The target is a HigA family addiction module antidote protein from Betaproteobacteria.

Target sequence: MQAARHPLPRAPGLPPGVSPRAPWHPGRFLRHNYLAPLGLSQSEAARRLGVSRRRLHELVQGQRDMTPDTAIRCALVFHSDANFWLALQAAWDSFYAWKQLRAQLAGSH

Starting antibody Fv, with heavy (H:) and light (L:) chains each numbered sequentially: VH: QITLKESGPTLVKPTQTLTLTCTVSGFSLTDSVVNWIRQPPGKALEWLGVIGRLGVPNYNAAFMSRLTITKDNSKNQVVLTMNNMDPVDTATYYCARGGDGDLIGLFDYWGQGTLVTVSS VL: DIQMTQSPSSLSASVGDRVTITCKASQDIYNDLAWYQQKPGKAPKLLIYDATNRFTGVPDRFSGSGYGTDFTFTISSLQPEDIATYFCQQYFDTPFTFGQGTKLEIK

Predicted starting complex, target first:
């Protein structure tokens, strides 16, 4: 009867490719590795990227995703690899998706 | 422990050039941004500019024509140069570290400040 | 430029009182707001950043709140060593600008 129903373990281990520690948000990486070295304010960075000041603020604060559009703009302005920015976002997303699922499995009932 | 200290002349005549040196300790200029801020007597603080970790400066537009900020990482020094001084430029001049080292616009540790008087 | 307006410009209070200072930005600055303490003849000290976060070593009696344009700084129970001028500062856009300050005195 019960043999047909075990889609997920009760206490699964860390999935392959998920960071064991909270990664930096791509916006924090942008601030630390591009804005601070170049002495750029967020207002000047937003102007160079051609994005709204709100959009950049939310990104740097970790409240907005590094989208493919923003990744391309960062690659053009800072001469960086667009796929690198997307990989940072994927690491963030997978870590927090795992953390949420683990909490749901621990708290179901 | 993190410290910043401003040094330079305390009296400058009108039209002369001011040069101030900020000497830092307890952190590296390759790890942090440094700002210059001034406070005229009895008035609000005014941000002058910042120098980034790679030595790229950014200035307040109101001072940009007269202002140069440079640094020497090996000497732990940030240098402010302000041309064509006027009595209205009389102020206490501070250097300050960016928040957590790299956050531009937030000033977490300040030097003691140096009063510069501009008079004939 | 973003104008920062503080209220009140001066304040007298007794030891143990709750003290509140407000700061208004001329445009939305989100949470890019700091509060500083400056004692006479001394450099400013950072107390609060990102509108609500206490800086390292800052006592629990100091707090900040607000988002957007309206911000509040609070001392929950005034101590004698809190005599100072307090001011807000925005770091949303250059030039980074400061409020005019609130001088706090003990009755």
């Amino acid at each position: 009867m019960q043999a047909a129903r075990h889609p997920l373990p009760r206490a699964p281990g860390l999935p392959p490719g998920v960071s064991p520690r909270a990664p930096w948000h791509p916006g924090r990486f942008l601030r630390h590795n591009y804005l601070a070295p170049l002495g750029l304010s967020q207002s000047e960075a937003a102007r160079r990227l051609g994005v709204s000041r709100r959009r950049l603020h939310e990104l740097v604060q970790g409240q907005r995703d590094m989208t493919p559009d923003t990744a391309i703009r960062c690659a053009l302005v800072f001469h960086s690899d667009a796929n690198f920015w997307l990989a940072l976002q994927a690491a963030w997303d997978s870590f927090y998706a795992w953390k949420q699922l683990r909490a749901q499995l621990a708290g179901s009932h | 422990q993190i410290t910043l200290k401003e040094s330079g002349p305390t009296l400058v005549k009108p039209t002369q050039t001011l040069t101030l040196t900020c000497t830092v300790s307890g952190f590296s200029l390759t790890d942090s941004v440094v700002n210059w801020i001034r406070q005229p007597p009895g008035k609000a603080l005014e941000w002058l500019g910042v120098i980034g970790r790679l030595g790229v400066p950014n200035y307040n537009a109101a001072f940009m024509s007269r202002l140069t900020i440079t640094k020497d990482n090996s000497k732990n020094q940030v240098v402010l140069t302000m041309n064509n001084m006027d009595p209205v430029d009389t102020a206490t001049y501070y250097c300050a570290r960016g928040g957590d080292g790299d956050l531009i616009g937030l000033f977490d540790y300040w030097g003691q400040g140096t009063l510069v008087t501009v008079s004939s | 430029d973003i104008q920062m307006t503080q209220s009140p410009s001066s304040l007298s209070a007794s030891v143990g009182d709750r003290v509140t200072i407000t700061c208004k930005a001329s445009q939305d600055i989100y949470n890019d707001l700091a509060w500083y303490q400056q004692k006479p003849g001394k450099a400013p000290k950072l107390l609060i950043y990102d509108a609500t976060n206490r800086f390292t070593g800052v006592p629990d009696r100091f707090s900040g709140s607000g988002y957007g344009t309206d911000f509040t700084f609070t001392i929950s129970s005034l101590q004698p060593e809190d005599i100072a001028t307090y001011f807000c500062q925005q770091y949303f856009d250059t030039p980074f600008t400061f409020g005019q300050g609130t001088k706090l005195e003990i009755k």

Every structure and binding outcome described here is computed rather than measured.

## Design 1

Q: Is predicted binding enhanced by H:N58D/L:D28L/L:D32N/L:Y91F?

A: No, diminished, so the starting antibody remains the working design. H:Asn58 hydrogen-bonds to the backbone of target Leu38 and Gly39, while L:Asp32 engages target Arg53 and His57; the other two positions make little contact. Aspartate at H:58 may fail as a hydrogen-bond donor, but the variant has no reliable pose to confirm this.

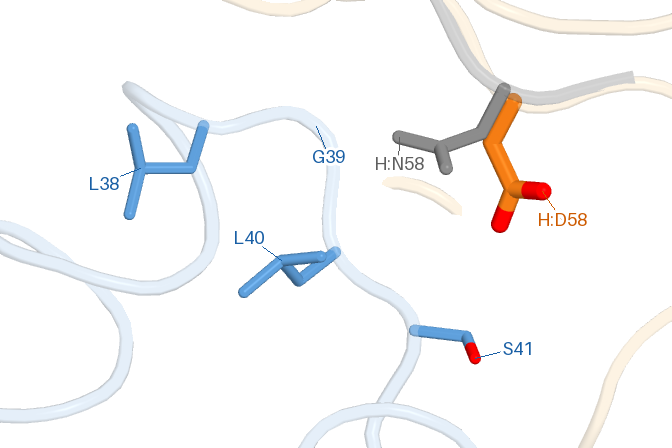
H:N58D overlaid on the working design's pose, with the old side chain gray, the new one orange, and target Leu38 to Ser41 blue. In every panel, a dashed line is a polar contact in that particular model; a bond that most other predictions lack is treated as absent in the text.

## Design 2

Q: Is modelled binding stronger or weaker with H:S32D/H:R53L/H:D102I/L:Y30F?

A: Weaker. The changes remove the side chains through which H:Arg53 and H:Asp102 bond to target His32, and H:Asp102 pairs with target Arg31. Hydrophobic replacements cannot supply those bonds, though with the new pose uncertain, no single change can be blamed.

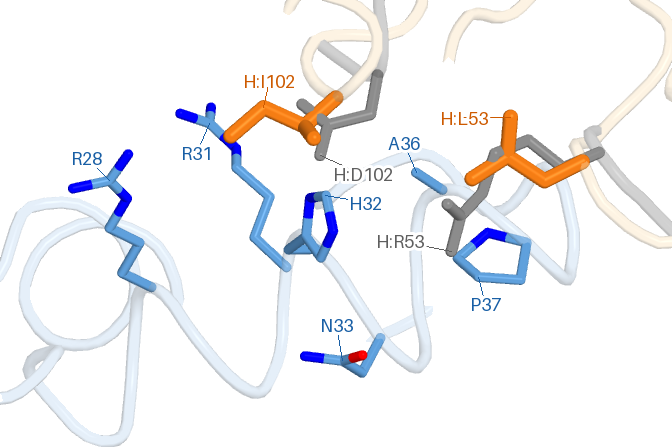
H:R53L/H:D102I with target Arg31, His32, Ala36 and Pro37.

## Design 3

Q: Is binding lost with H:D102S/H:I104H?

A: Yes, predicted binding declines. In CDR-H3, serine lacks the charge that pairs H:Asp102 with target Arg31, and histidine puts a polar ring where H:Ile104 rests against target Gly39 and Leu40. Either could matter, but the variant cannot be placed with confidence.

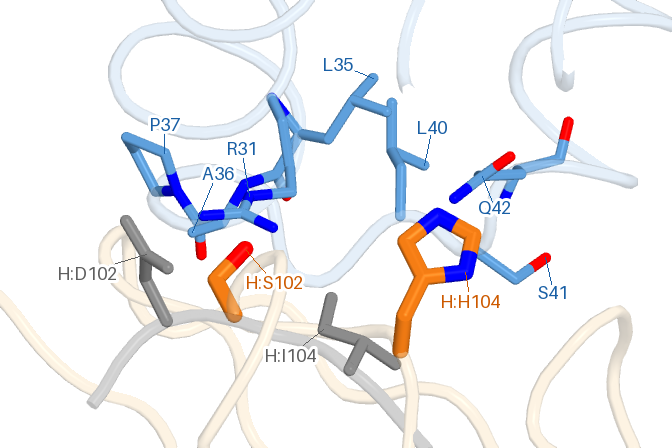
H:D102S/H:I104H overlaid on the working design's pose, with target Arg31, Leu35, Ala36 and Leu40.

## Design 4

Q: Is H:G52H/L:D93T favourable or unfavourable for binding?

A: Unfavourable, by prediction. H:Gly52 only grazes target Ala36, Pro37 and Gly39, and there may be no room for a ring. Threonine could also disturb the hydrogen bond from L:Asp93 to target Ser43. Without a dependable pose, both ideas remain inferences.

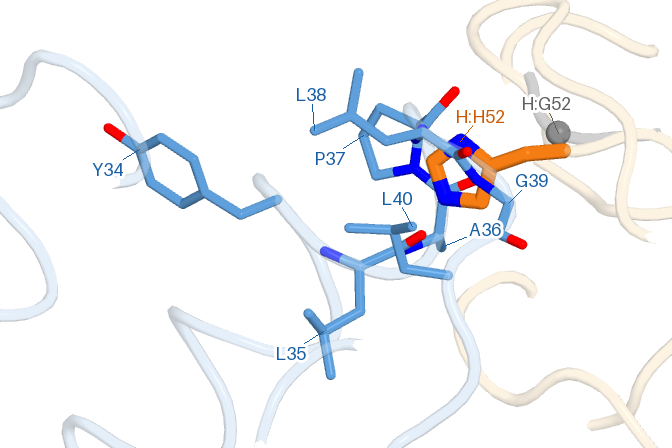
H:G52H overlaid on the working design's pose, with target Tyr34 to Leu40.

## Design 5

Q: Is the effect of H:V33I/L:Y30H on computed affinity enhancing, neutral or detrimental?

A: Detrimental. H:Val33 sits against target Ala36, and L:Tyr30 against target Arg54 and His57. Isoleucine may crowd the first site, or the smaller histidine ring may cover the second poorly; the new arrangement is unresolved.

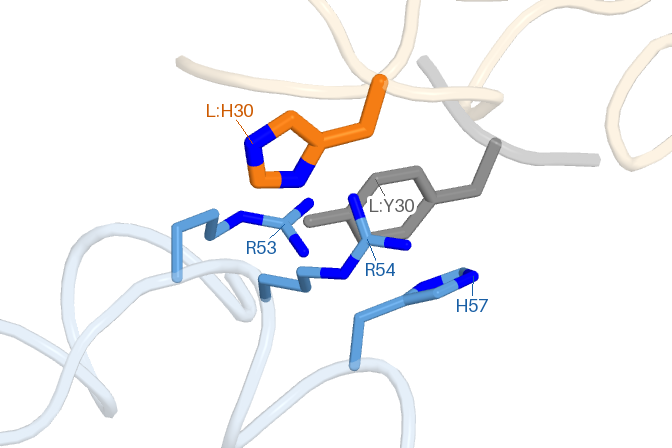
L:Y30H with target Arg53, Arg54 and His57.

## Design 6

Q: Is L:D32N worth pursuing for binding?

A: Not on its own; predicted binding is about unchanged, and the working design stays. L:Asp32 forms a salt bridge with target Arg53 and a hydrogen bond with target His57, whereas the neutral asparagine bonds to target Gln42. Elsewhere, H:Asn58 gains a bond to target Glu44 and H:Asp102 loses its bridge to target Arg31. Gains and losses seem to cancel.

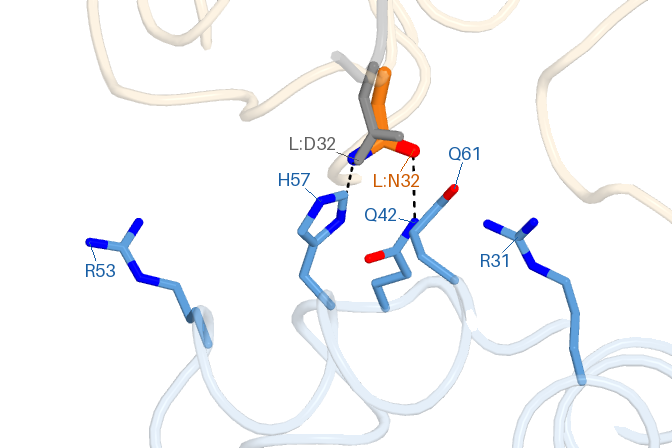
L:D32N with target Gln42, Arg53 and His57.

## Design 7

Q: Does L:N31H enhance binding to the target?

A: No, modelled binding is diminished. In CDR-L1, L:Asn31 hydrogen-bonds to target His57. Histidine can form such bonds too, but its bulkier ring may not match the amide's geometry. No trustworthy pose emerges to check this.

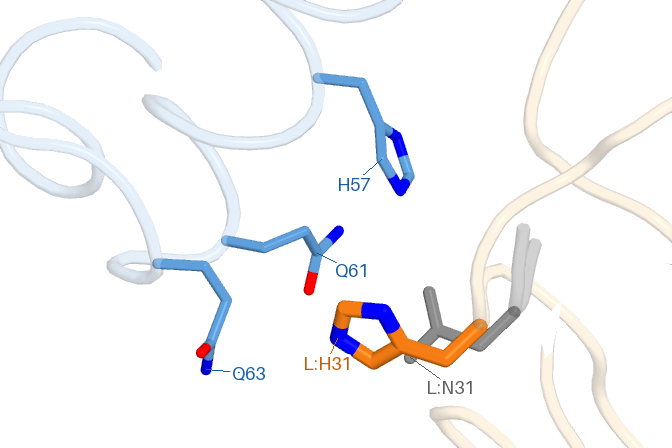
L:N31H with target His57, Gln61 and Gln63.

## Design 8

Q: Which word fits the expected binding of L:D50G, stronger or weaker?

A: Weaker. L:Asp50, in CDR-L2, merely brushes target Gln61, and the glycine variant's placement is uncertain. The contacts do not explain this loss.

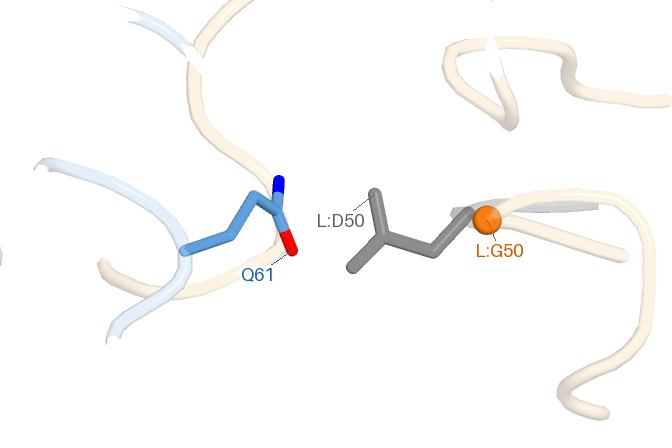
L:D50G overlaid on the working design's pose, with target Gln61.

## Design 9

Q: Is binding lost with L:Y30F/L:F92L?

A: No, a large gain is predicted, and this becomes the working design. L:Phe30 keeps tyrosine's contacts with target Arg54 and His57 and adds Arg53. L:Leu92 still lies against target Arg53 and bonds through its backbone to Ser43, but trades a backbone bond to Arg53 for packing against Gln42. L:Phe96 now reaches target Ser41.

Salt bridges from H:Asp102 to target Arg31 and from L:Asp32 to target Arg53 disappear, suggesting that better nonpolar fit outweighs them. Neither change can be credited alone.

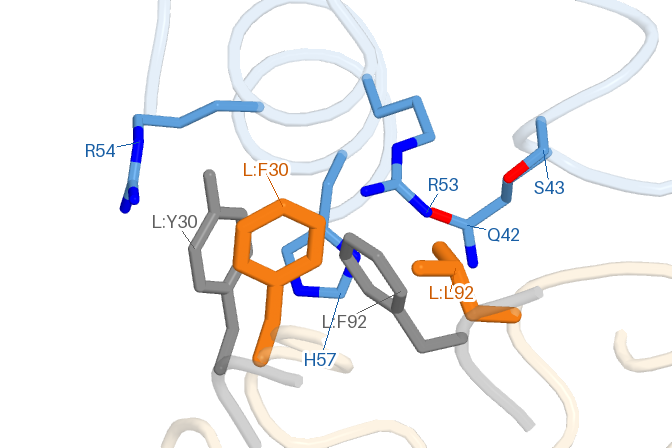
L:Y30F/L:F92L with target Gln42, Ser43, Arg53, Arg54 and His57.

## Design 10

Q: Would you call H:R53I/H:N58D favourable or unfavourable for binding?

A: Strongly unfavourable in the prediction. In CDR-H2, H:Arg53 bonds to the target backbone at His32, and H:Asn58 does so at Leu38 and Gly39. Neither isoleucine nor charged aspartate offers a side-chain donor, a plausible cause, although the variant finds no convincing pose.

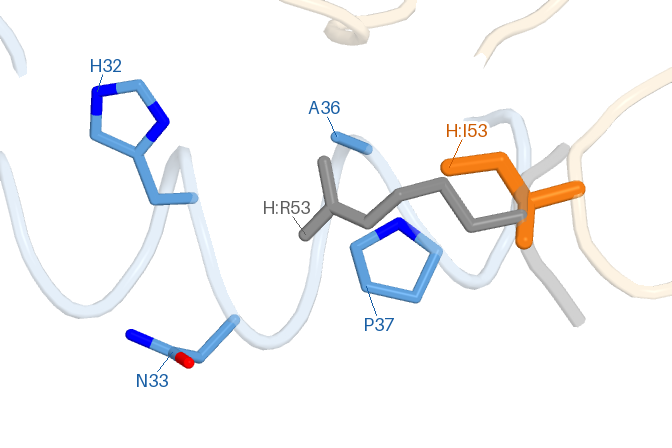
H:R53I with target His32, Asn33, Ala36 and Pro37.

## Design 11

Q: How would you classify H:R53Y/L:N31Y for predicted affinity: enhancing, neutral or detrimental?

A: Detrimental. H:Tyr53 keeps arginine's bond to the target His32 backbone and adds one to that residue's side chain. L:Tyr31 gives up asparagine's bond to target His57, instead lying across His57, Gln61 and Gln63 and bonding to Gln63. Bonds from H:Asn58 to target Leu38 and from L:Leu92 to target Ser43 vanish, so the added bulk may shift the wider interface.

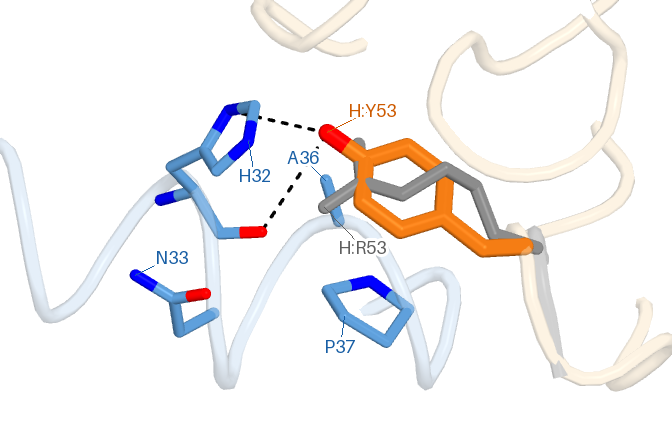
H:R53Y with target His32, Asn33, Ala36 and Pro37.

## Design 12

Q: Is H:G52I/H:R53Q/H:L54V/L:D93R worth pursuing?

A: No, it is predicted to bind far worse. The heavy-chain changes rebuild the stretch that meets target Pro37 backbone to backbone, and branched side chains may distort it. L:Asp93, against target Ser43, also has its charge reversed. The new pose is too uncertain to separate these effects.

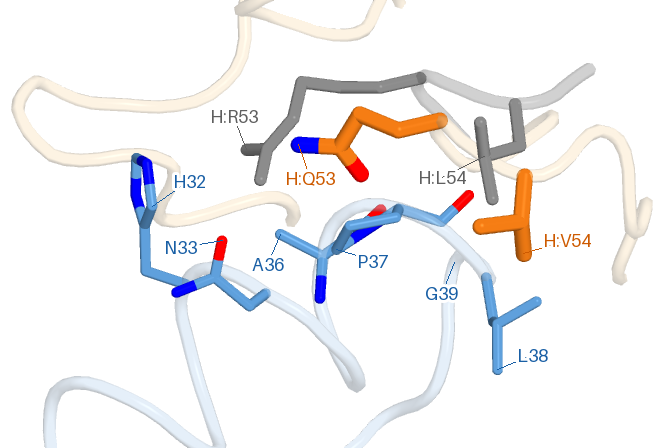
H:R53Q/H:L54V overlaid on the working design's pose, with target His32, Ala36, Pro37 and Leu38.

## Design 13

Q: Is modelled binding enhanced by H:R53Y alone?

A: Yes, enhanced, and it joins the working design. Tyrosine retains arginine's contacts with target His32 and Pro37, adds a bond to the His32 side chain, and gains packing and a backbone bond at Ala36. A ring tipped with a hydroxyl seems to suit this partly nonpolar patch. Salt bridges also form from H:Asp100 to target Arg28 and from H:Asp102 to target Arg28 and Arg31. This points to L:N31Y as the liability in design 11.

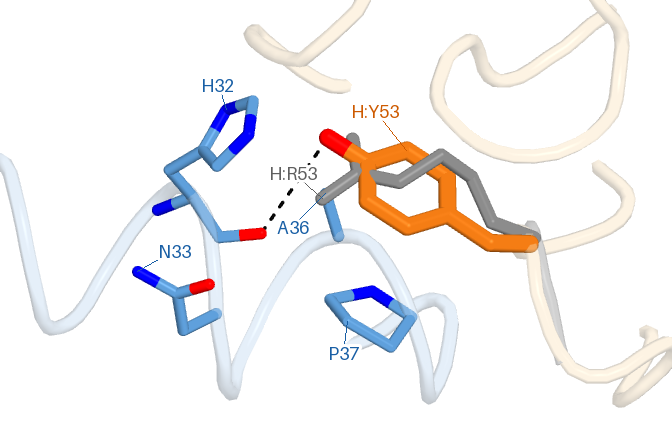
H:R53Y with target His32, Asn33, Ala36 and Pro37.

## Design 14

Q: Does H:Y53L make computed binding stronger or weaker?

A: Weaker. Leucine still touches target Ala36 and Pro37, but loses all of tyrosine's contacts with His32 and the backbone bond to Pro37. Hydrophobic packing alone appears insufficient here.

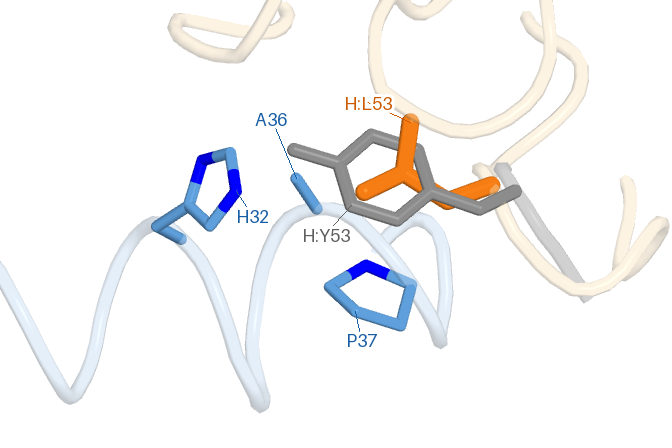
H:Y53L with target His32, Ala36 and Pro37.

## Design 15

Q: Is binding lost with L:Y91G?

A: No, it is predicted to be roughly preserved, and the working design stays as it is. Tyrosine and glycine both scarcely reach target Gln42, so the ring seems dispensable. L:Leu92 gains a bond to target Ser43, while the bridges to target Arg28 and the bond from L:Asp32 to target His57 drop out.

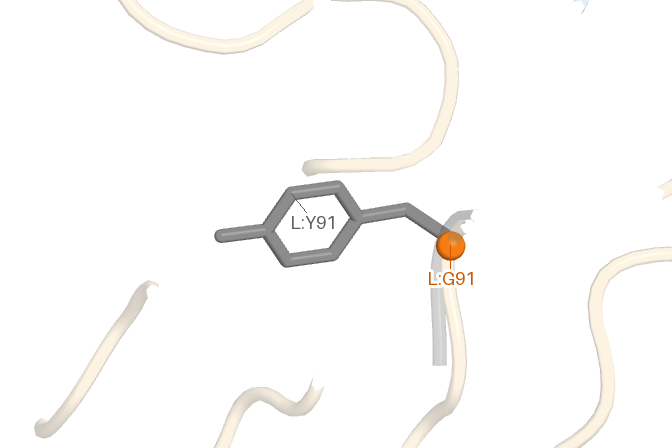
L:Y91G, with no target residue near enough to draw.

## Design 16

Q: Is H:L103I/H:I104V/L:D32N/L:Y91G favourable or unfavourable for predicted binding?

A: Favourable, and all four changes are kept. H:Ile103 rests against target Arg31 as leucine does. The smaller H:Val104 keeps target Gly39 and Leu40 but releases Ala36. L:Asn32 preserves aspartate's bonds to target Gln42 and His57, and L:Gly91 makes no stable contact.

Elsewhere, H:Val50 reaches target Gly39 and L:Leu92 adds a bond to target Ser43, while the bridges to target Arg28 and a bond from L:Asp93 to target Ser41 go. Each light-chain change looks neutral alone in earlier designs, so the gain may come from the reshaped CDR-H3 or from the combination.

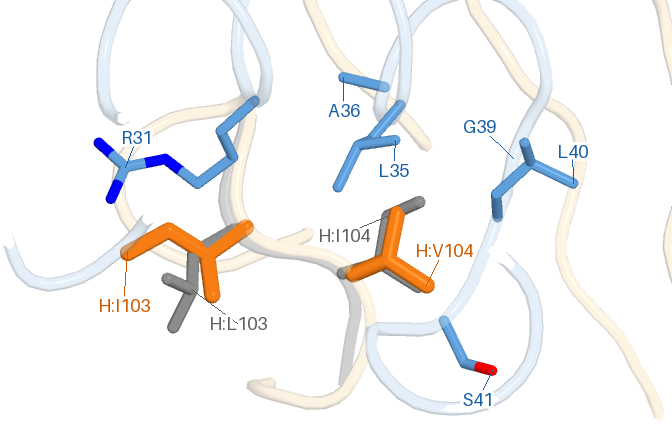
H:L103I/H:I104V with target Arg31, Ala36, Gly39 and Leu40.

## What the predictions favour

Design 16 is the best overall, with far better predicted binding than the start and a confidently modelled interface. It carries H:R53Y/H:L103I/H:I104V/L:Y30F/L:D32N/L:Y91G/L:F92L.

Final sequence: VH: QITLKESGPTLVKPTQTLTLTCTVSGFSLTDSVVNWIRQPPGKALEWLGVIGYLGVPNYNAAFMSRLTITKDNSKNQVVLTMNNMDPVDTATYYCARGGDGDIVGLFDYWGQGTLVTVSS VL: DIQMTQSPSSLSASVGDRVTITCKASQDIFNNLAWYQQKPGKAPKLLIYDATNRFTGVPDRFSGSGYGTDFTFTISSLQPEDIATYFCQQGLDTPFTFGQGTKLEIK

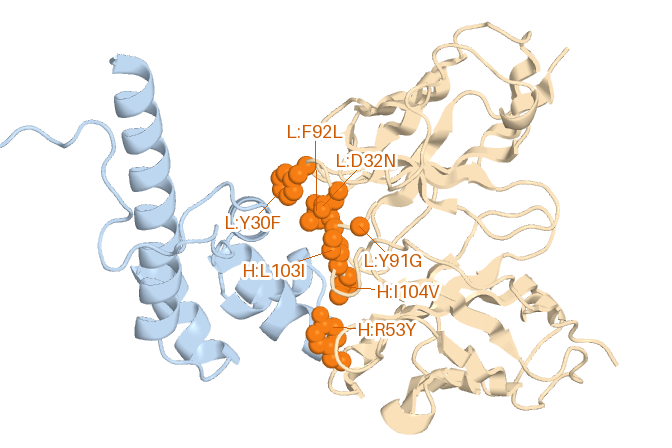
The whole final complex, with the target pale blue, the binder pale orange and side chains that differ from the start as orange spheres.

Against target Arg31 to Leu40, the predictions favour tyrosine at H:53, which both packs and hydrogen-bonds, and branched nonpolar residues at H:103 and H:104. They also favour keeping tiny H:Gly52, the H:Asn58 amide facing the target backbone, and acidic H:Asp102 beside target Arg31 and His32, though that evidence comes only from combined changes.

Against target Gln42, Ser43, Arg53, Arg54 and His57, they favour the nonpolar pair L:Phe30 and L:Leu92, with compact hydrogen-bonding side chains at L:31 and L:32. Position L:91 needs no ring.

They disfavour histidine or tyrosine at L:31, glycine at L:50 and a purely aliphatic side chain at H:53. Overall, close packing and well-placed hydrogen bonds appear to count for more in predicted binding than keeping every salt bridge.